The surface this nanobody covers is a loop rich in aromatic and greasy side chains, bordered by helices that carry charged ones. It belongs to a Fido domain-containing protein from Lactobacillaceae. All the structures and binding outcomes here come from computation, and none is measured.

The target: MRYLKAEELIAVNTAVLMGTAEKSRIHNAKGLASIIALPQQAFFDIEAYPEINEKIGIVFIKIINLHPFEDGNKRTAVMAAVIMAKLNGFQIDFSNHEIAELALRVAKTDESELNYEDVYVAFDQHLHQLG

The starting nanobody: QLQLVESGGGLVQAGGSMRLSCAASGSISKGFIGWHRQAPGKQRELVAAIRGEAINYDDSVKGRFTISRDNTKNTVYLQMNSLKVEDTAVYYCARFVWRGDDPYYYWGQGTQVTVSS

Computed backbone of the complex, before any changes:
Amino acid sequence: MRYLKAEELIAVNTAVLMGTAEKSRIHNAKGLASIIALPQQAFFDIEAYPEINEKIGIVFIKIINLHPFEDGNKRTAVMAAVIMAKLNGFQIDFSNHEIAELALRVAKTDESELNYEDVYVAFDQHLHQLG
Amino acid sequence: QLQLVESGGGLVQAGGSMRLSCAASGSISKGFIGWHRQAPGKQRELVAAIRGEAINYDDSVKGRFTISRDNTKNTVYLQMNSLKVEDTAVYYCARFVWRGDDPYYYWGQGTQVTVSS
């Protein structure tokens, strides 16, 4: 299992802001560190996020909700999900509209009301293993 | 809102067996479910946990306790064999919900297990 490093996530944020007036800047350094660690979190020797769709899903949710960057957090979450999938031998087949709607739903839903499982299911339905 | 109700506790002689049940009001098929116990004057401790096919136990109960799940009944079980007086405690089931690095817990009300010598 290949996980994103902080410098890689920063590079993703830089890339999604290319051609805009916005610059890549860290807004929440503790949030960034947390996002990088979360997919590997375990408790009582049991993984908190054992499946690839859950690992991608929690990173996606937390980039959007913890705002590690000043700008481009939703776009960064989308691209990070695509990259995480590819690094682990998967491809995401969401249309641009579908994944944008998912990102918007996460952003507009109060975190206490968000059903995290719905996000994990969405990624599960749109991940397929590369040969 | 998820609710958990424990049952099956009571009085049992040392060396005996008992099965606890934790009935959930919703699906637990992928949930992180654990059994905790709290003896008088002691801290609450996690003794068994299950998520999907992953299972773990505290060393104090390994080989004697077995956690299992029935997804069709939304119920988690704790089979306790070879019970000892030190197993006497209130047993709680809990669901762990991960929203970052801090778990949220949904606790049941607990069921008393008393092991007599």
């Amino acid at each position: 299992m290949r996980y994103l490093k902080a410098e890689e996530l920063i590079a993703v944020n830089t890339a999604v802001l290319m051609g805009t007036a916005e610059k890549s800047r860290i807004h929440n350094a503790k949030g960034l560190a947390s996002i990088i660690a979360l997919p590997q979190q375990a408790f009582f020797d049991i993984e908190a996020y054992p499946e690839i769709n859950e690992k991608i899903g929690i990173v996606f949710i937390k980039i959007i909700n913890l705002h590690p960057f000043e700008d481009g957090n939703k776009r960064t979450a989308v691209m990070a999900a695509v990259i995480m999938a590819k690094l682990n031998g998967f491809q995401i087949d969401f249309s641009n509209h579908e994944i944008a709607e998912l990102a918007l739903r996460v952003a507009k839903t109060d975190e206490s009301e968000l059903n995290y499982e719905d996000v994990y299911v969405a990624f599960d339905q749109h991940l397929h293993q590369l040969g | 809102q998820l609710q958990l109700v424990e049952s099956g506790g009571g009085l049992v002689q040392a060396g005996g067996s008992m099965r606890l049940s934790c009935a959930a009001s919703g699906s637990i098929s992928k949930g992180f479910i654990g059994w905790h116990r709290q003896a008088p004057g002691k801290q609450r401790e996690l003794v068994a946990a299950i998520r999907g096919e992953a299972i773990n136990y505290d060393d104090s109960v390994k080989g004697r306790f077995t956690i299992s799940r029935d997804n069709t009944k939304n119920t988690v079980y704790l089979q306790m064999n070879s019970l000892k007086v030190e197993d006497t405690a209130v047993y709680y089931c809990a669901r762990f919900v991960w929203r970052g690095d801090d778990p949220y817990y949904y606790w049941g009300q607990g069921t008393q297990v008393t092991v007599s010598s």

Numbering runs sequentially along each chain, with no antibody scheme. Every swap is in the binder, and each mutant is built on and compared with the baseline, the best design so far.

Q: Arg99 in CDR3 lies against the target's Ser112 and Tyr116, hydrogen-bonding to Ser112's backbone and, through its own backbone, to Lys62. Would swapping arginine 99 to lysine make binding weaker or stronger?

A: Probably neither; the predictions are roughly equal, and the baseline stays. Lysine loses the Lys62 bond but keeps the Tyr116 contact and bonds to the target backbone at Ser112 and Leu114. Either long, positive side chain seems to serve.

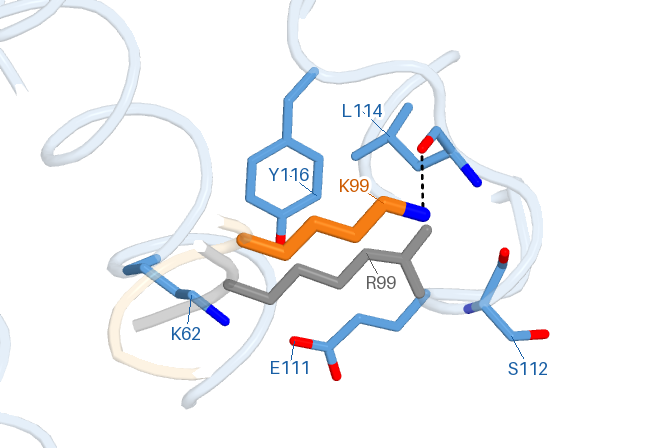
Arginine 99 (gray) to lysine (orange), with target residues including Lys62, Ser112, Leu114 and Tyr116 in blue. Only one of the repeated predictions is pictured each time, with dashes for its possible hydrogen bonds; the text counts only contacts that most of the models share.

Q: In CDR2, Arg51 forms a salt bridge with the target's Glu54, bonds to Ala48's backbone and touches Pro50. Binder Asn56 rests on target Phe44 and Ile46, bonding to Phe44's backbone. Does arginine 51 to valine, with asparagine 56 to tryptophan, improve binding?

A: No, predicted binding is far worse, with no reliable placement on the target. Losing a salt bridge and backbone bonds together could explain it, though the swaps can't be judged separately.

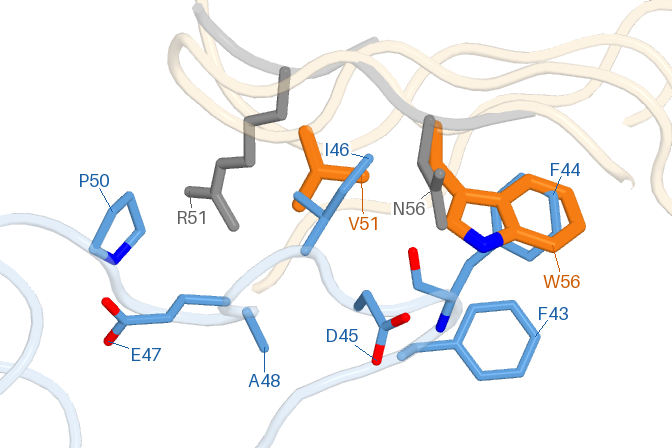
Arginine 51 to valine and asparagine 56 to tryptophan, overlaid on the baseline pose near target Phe44, Ile46, Ala48 and Pro50.

Q: Tyr57 in CDR2 only grazes the target's Phe44. How does tyrosine 57 to phenylalanine rate?

A: Neutral, by the prediction, and it isn't kept. The ring still skims Phe44, so the missing hydroxyl probably contributes little.

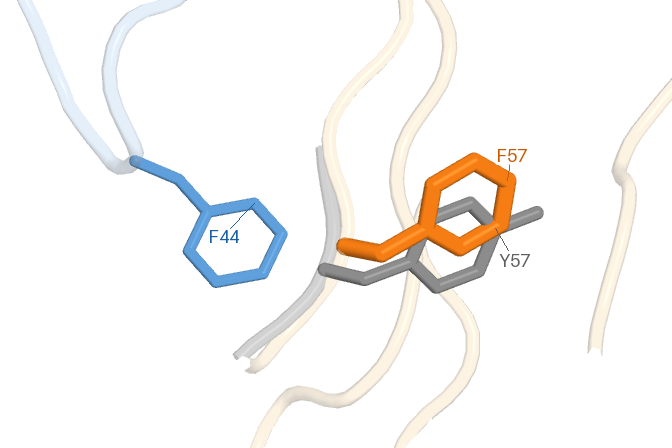
Tyrosine 57 to phenylalanine beside target Phe44.

Q: Trp98 in CDR3 sits against the target's Phe43, Ala48 and Tyr49, while binder Arg51 holds Ala48, Pro50 and Glu54. Is it true that arginine 51 to phenylalanine, with tryptophan 98 to phenylalanine, leaves binding unaffected?

A: No, computed binding drops steeply, and the new contacts are uncertain. A ring at 51 cannot pair with Glu54's charge, a plausible cost, but this mutant alone can't assign blame.

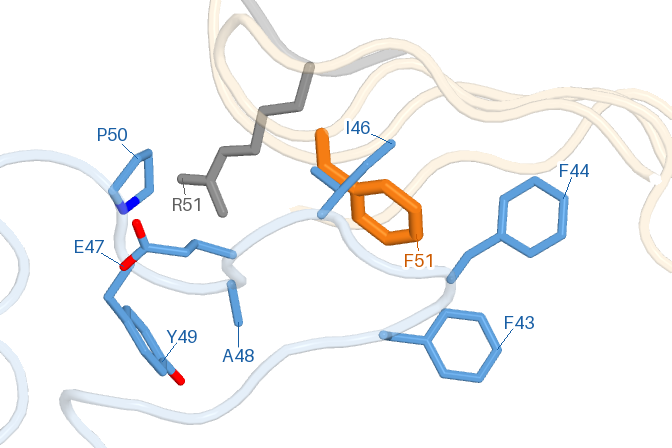
Arginine 51 to phenylalanine, overlaid on the baseline pose near target Ile46, Ala48, Tyr49 and Pro50.

Q: Ala54 in CDR2 touches the target's Ile46, and Asp101 in CDR3 brushes its Ser34, Leu38 and Gln41. Do alanine 54 to tryptophan and aspartate 101 to asparagine leave binding unchanged?

A: No, modelled binding falls a long way, and no dependable complex emerges. Tryptophan may be too bulky beside Ile46, although the swap at 101 could also contribute.

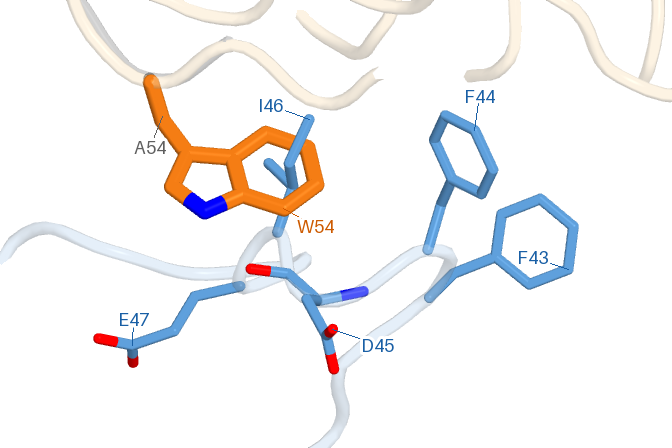
Alanine 54 to tryptophan, overlaid on the baseline pose along target Phe43 to Glu47.

Q: Gly100 in CDR3 is in faint contact with the target's Leu38, Gln41, Tyr49 and Lys62, and its neighbor Asp101 is similarly peripheral. Would glycine 100 to lysine, with aspartate 101 to valine, bind more weakly or more strongly?

A: More weakly, the prediction says, and the binder's position becomes doubtful. Glycine allows tight turns and takes little room, so replacing it might distort CDR3, but neither swap is isolated here.

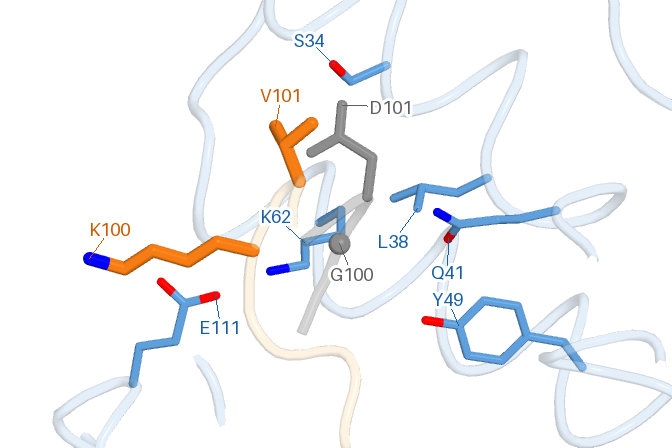
Glycine 100 to lysine and aspartate 101 to valine, with target Leu38, Gln41, Tyr49 and Lys62.

Q: Asp58 in CDR2 hardly reaches the target's Phe44. Does aspartate 58 to asparagine make the nanobody bind better?

A: No, expected binding stays about the same, and so does the baseline. Asparagine is just as marginal a neighbor for Phe44, suggesting the charge here matters little.

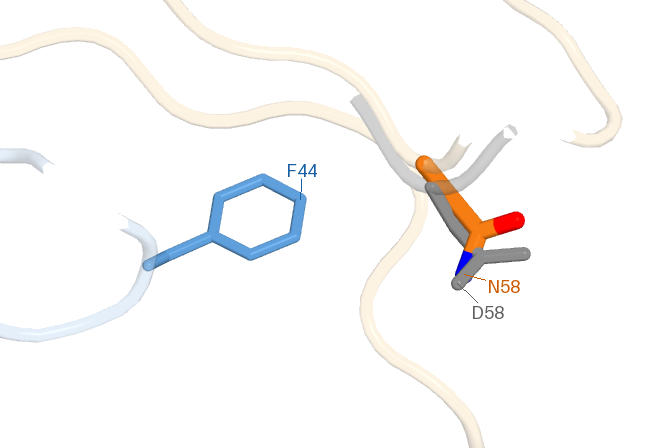
Aspartate 58 to asparagine beside target Phe44.

Q: Binder Arg51 pairs with the target's Glu54 and bonds to Ala48's backbone, while binder Asn56 bonds to Phe44's backbone. How does arginine 51 to lysine, with asparagine 56 to lysine, rate?

A: Very harmful, as computed, with no trustworthy pose to inspect. Position 51 keeps its charge, so charge there apparently isn't enough by itself. A long, charged lysine may fit poorly where asparagine nestles against Phe44 and Ile46, though either swap could be involved.

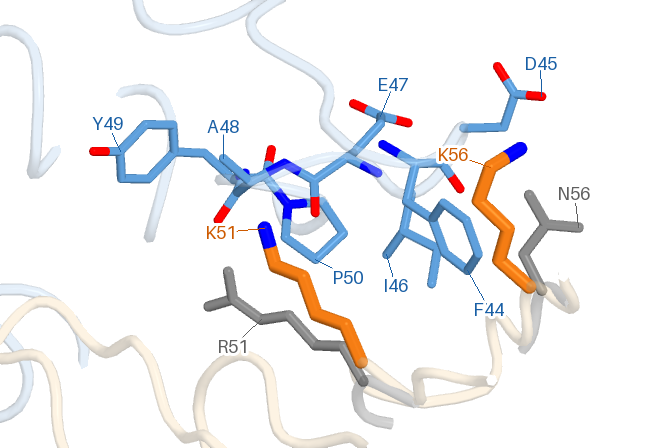
Arginine 51 and asparagine 56 each to lysine, overlaid on the baseline pose near target Phe44, Ile46, Ala48 and Pro50.

Q: Binder Ala54 meets target Ile46, and binder Asp101 skims target Ser34, Leu38 and Gln41. Is it true that alanine 54 to valine, with aspartate 101 to isoleucine, leaves binding unaffected?

A: Yes, it is predicted to be essentially unaffected, and neither swap is kept. Val54 still touches Ile46, Ile101's backbone bonds to Gln41, and binder Asp58 settles against target Phe44. This tolerance hints that tryptophan at 54 and lysine at 100 are the costlier halves of their pairs.

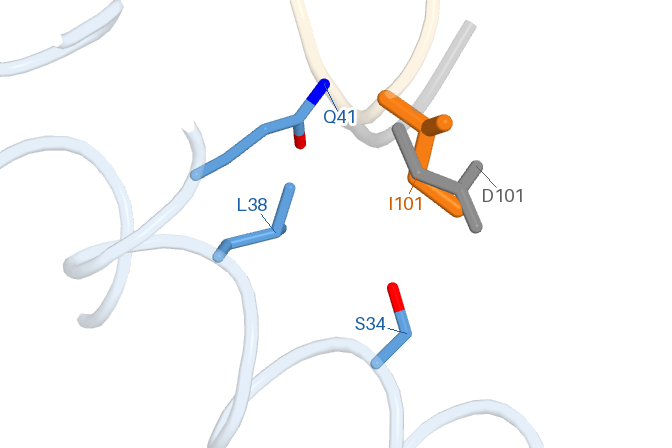
Aspartate 101 to isoleucine, with target Ser34, Leu38 and Gln41.

Q: Binder Asn56 lies against the target's Phe44 and Ile46 and hydrogen-bonds to Phe44's backbone. Does asparagine 56 to glycine leave binding unchanged?

A: No, predicted binding goes down, and the binder can't be placed with certainty. This lone swap points to Asn56 itself. Glycine has no amide side chain to bond or pack with, and it may also loosen CDR2.

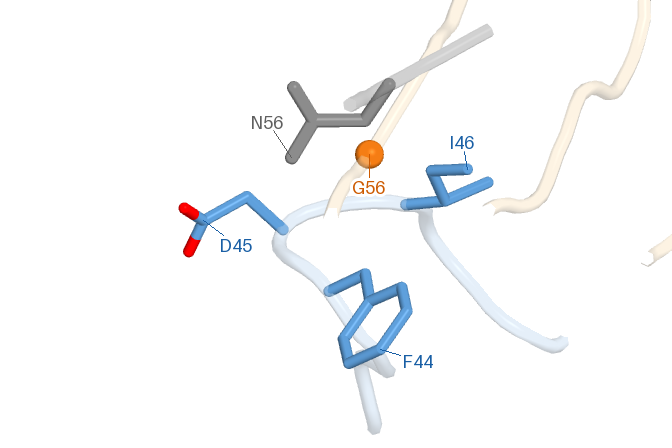
Asparagine 56 to glycine, with target Phe44, Asp45 and Ile46.

Q: In CDR2, Ile55 only brushes the target's Ile46, as Asp58 does its Phe44. Would isoleucine 55 to phenylalanine, with aspartate 58 to isoleucine, weaken or strengthen binding?

A: Probably neither; modelled binding is about level, so the baseline stands. Phe55 stays on the fringe, while Ile58 now leans on Phe44. The contacts don't explain why that brings no gain.

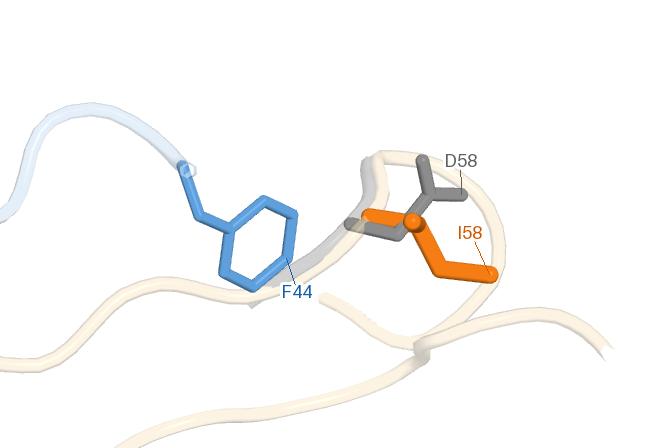
Aspartate 58 to isoleucine beside target Phe44.

Q: Binder Trp98 sets its large double ring against the target's Phe43, Ala48 and Tyr49. Does tryptophan 98 to phenylalanine, on its own, improve binding?

A: Yes, computed binding goes up, and this becomes the baseline. Phe98 keeps the same partners, and binder Pro103 now reaches Phe43. The smaller ring may let CDR3 sit more snugly. It also suggests that phenylalanine at 51 is the trouble in the earlier pairing.

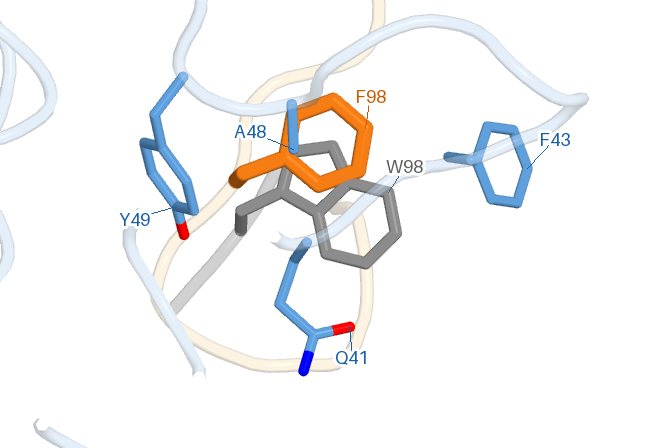
Tryptophan 98 to phenylalanine, with target Gln41, Phe43, Ala48 and Tyr49.

Q: Gly52 in CDR2 makes no lasting contact with the target. How does glycine 52 to leucine rate?

A: Beneficial, by the prediction, and it joins Phe98 in the baseline. Leucine covers the target's Pro50 and Glu51. Binder Lys30 in CDR1 gains a salt bridge to that glutamate, and binder Arg51 now touches target Ile46. The added side chain probably fills unused space and widens the interface.

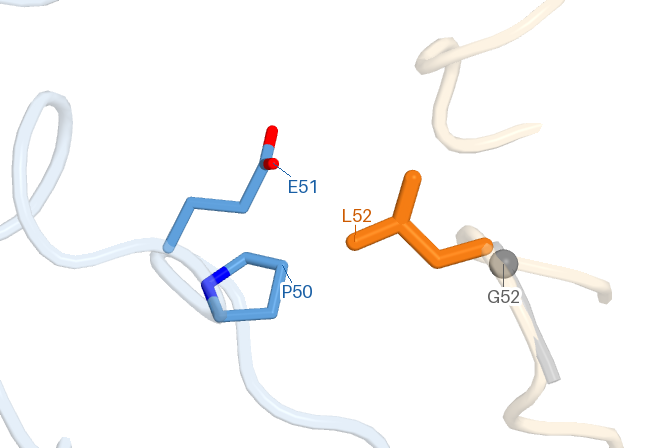
Glycine 52 to leucine, with target Pro50 and Glu51.

Q: Binder Phe98 contacts the target's Phe43, Ala48 and Tyr49, and the backbone of binder Gly100 now bonds to Tyr49. Is it true that phenylalanine 98 to asparagine, with glycine 100 to arginine, leaves binding unaffected?

A: No, binding is expected to drop sharply, and the mutant is set aside without a convincing pose. A small polar group may be a poor partner for the target's rings, and arginine may crowd the turn. Their shares of the loss are unknown.

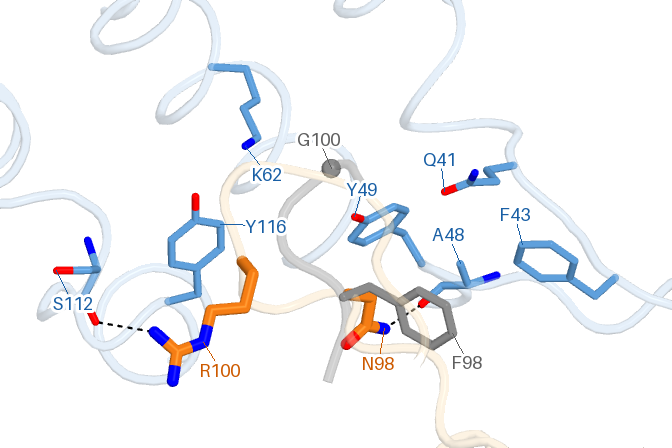
Phenylalanine 98 to asparagine and glycine 100 to arginine, with target Phe43, Ala48, Tyr49 and Lys62.

Q: Binder Arg51 touches the target's Ile46 and Pro50, bonds to Ala48's backbone and pairs with Glu54. Phe96 in CDR3 rests on target Phe43. Do arginine 51 to lysine and phenylalanine 96 to isoleucine leave binding unchanged?

A: No, predicted binding goes up, and both swaps are kept. Lys51 gives up the Ala48 bond but retains the packing and salt bridge, and Ile96 still meets Phe43. These contacts don't explain the gain, and neither swap can claim it alone. Since lysine is acceptable at 51 here, position 56 looks the likelier problem in the double-lysine mutant.

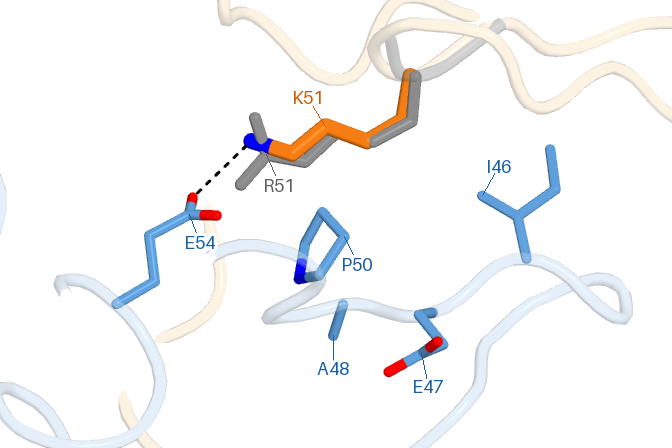
Arginine 51 to lysine, with target Ile46, Ala48, Pro50 and Glu54.

The best design overall carries Lys51, Leu52, Ile96 and Phe98. It is predicted to bind far better than the start, with a confidently modelled interface.

Its sequence: QLQLVESGGGLVQAGGSMRLSCAASGSISKGFIGWHRQAPGKQRELVAAIKLEAINYDDSVKGRFTISRDNTKNTVYLQMNSLKVEDTAVYYCARIVFRGDDPYYYWGQGTQVTVSS

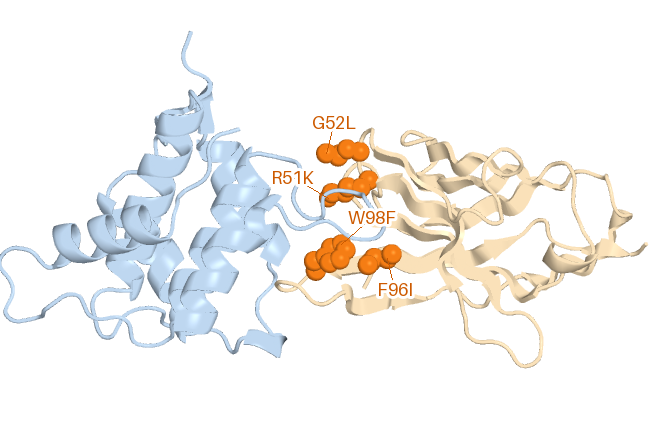
The whole final complex, with the target pale blue, the binder pale orange and side chains that differ from the start as orange spheres.

For this target, the predictions favor well-fitted hydrophobic cover for the loop. Binder Phe32, Leu46, Ile96, Phe98 and Pro103 gather around target Phe43, with phenylalanine preferred to tryptophan at 98. Binder Leu46 and Ala49 meet target Phe44, a small side chain at binder position 54 suits target Ile46, and leucine at 52 extends the cover to target Pro50 and Glu51.

They also favor polar anchors: a positive side chain at binder position 51 facing target Glu54, asparagine at 56 for the target's backbone, and arginine or lysine at 99 beside target Tyr116. Binder positions 55, 57, 58 and 101 look more forgiving.

The clearest thing to avoid is stripping away Asn56's side chain. On the weaker evidence of paired swaps, the predictions also discourage an uncharged residue at binder position 51, a bulky one at 54, a small polar one at 98, and a long, positive one in place of Gly100.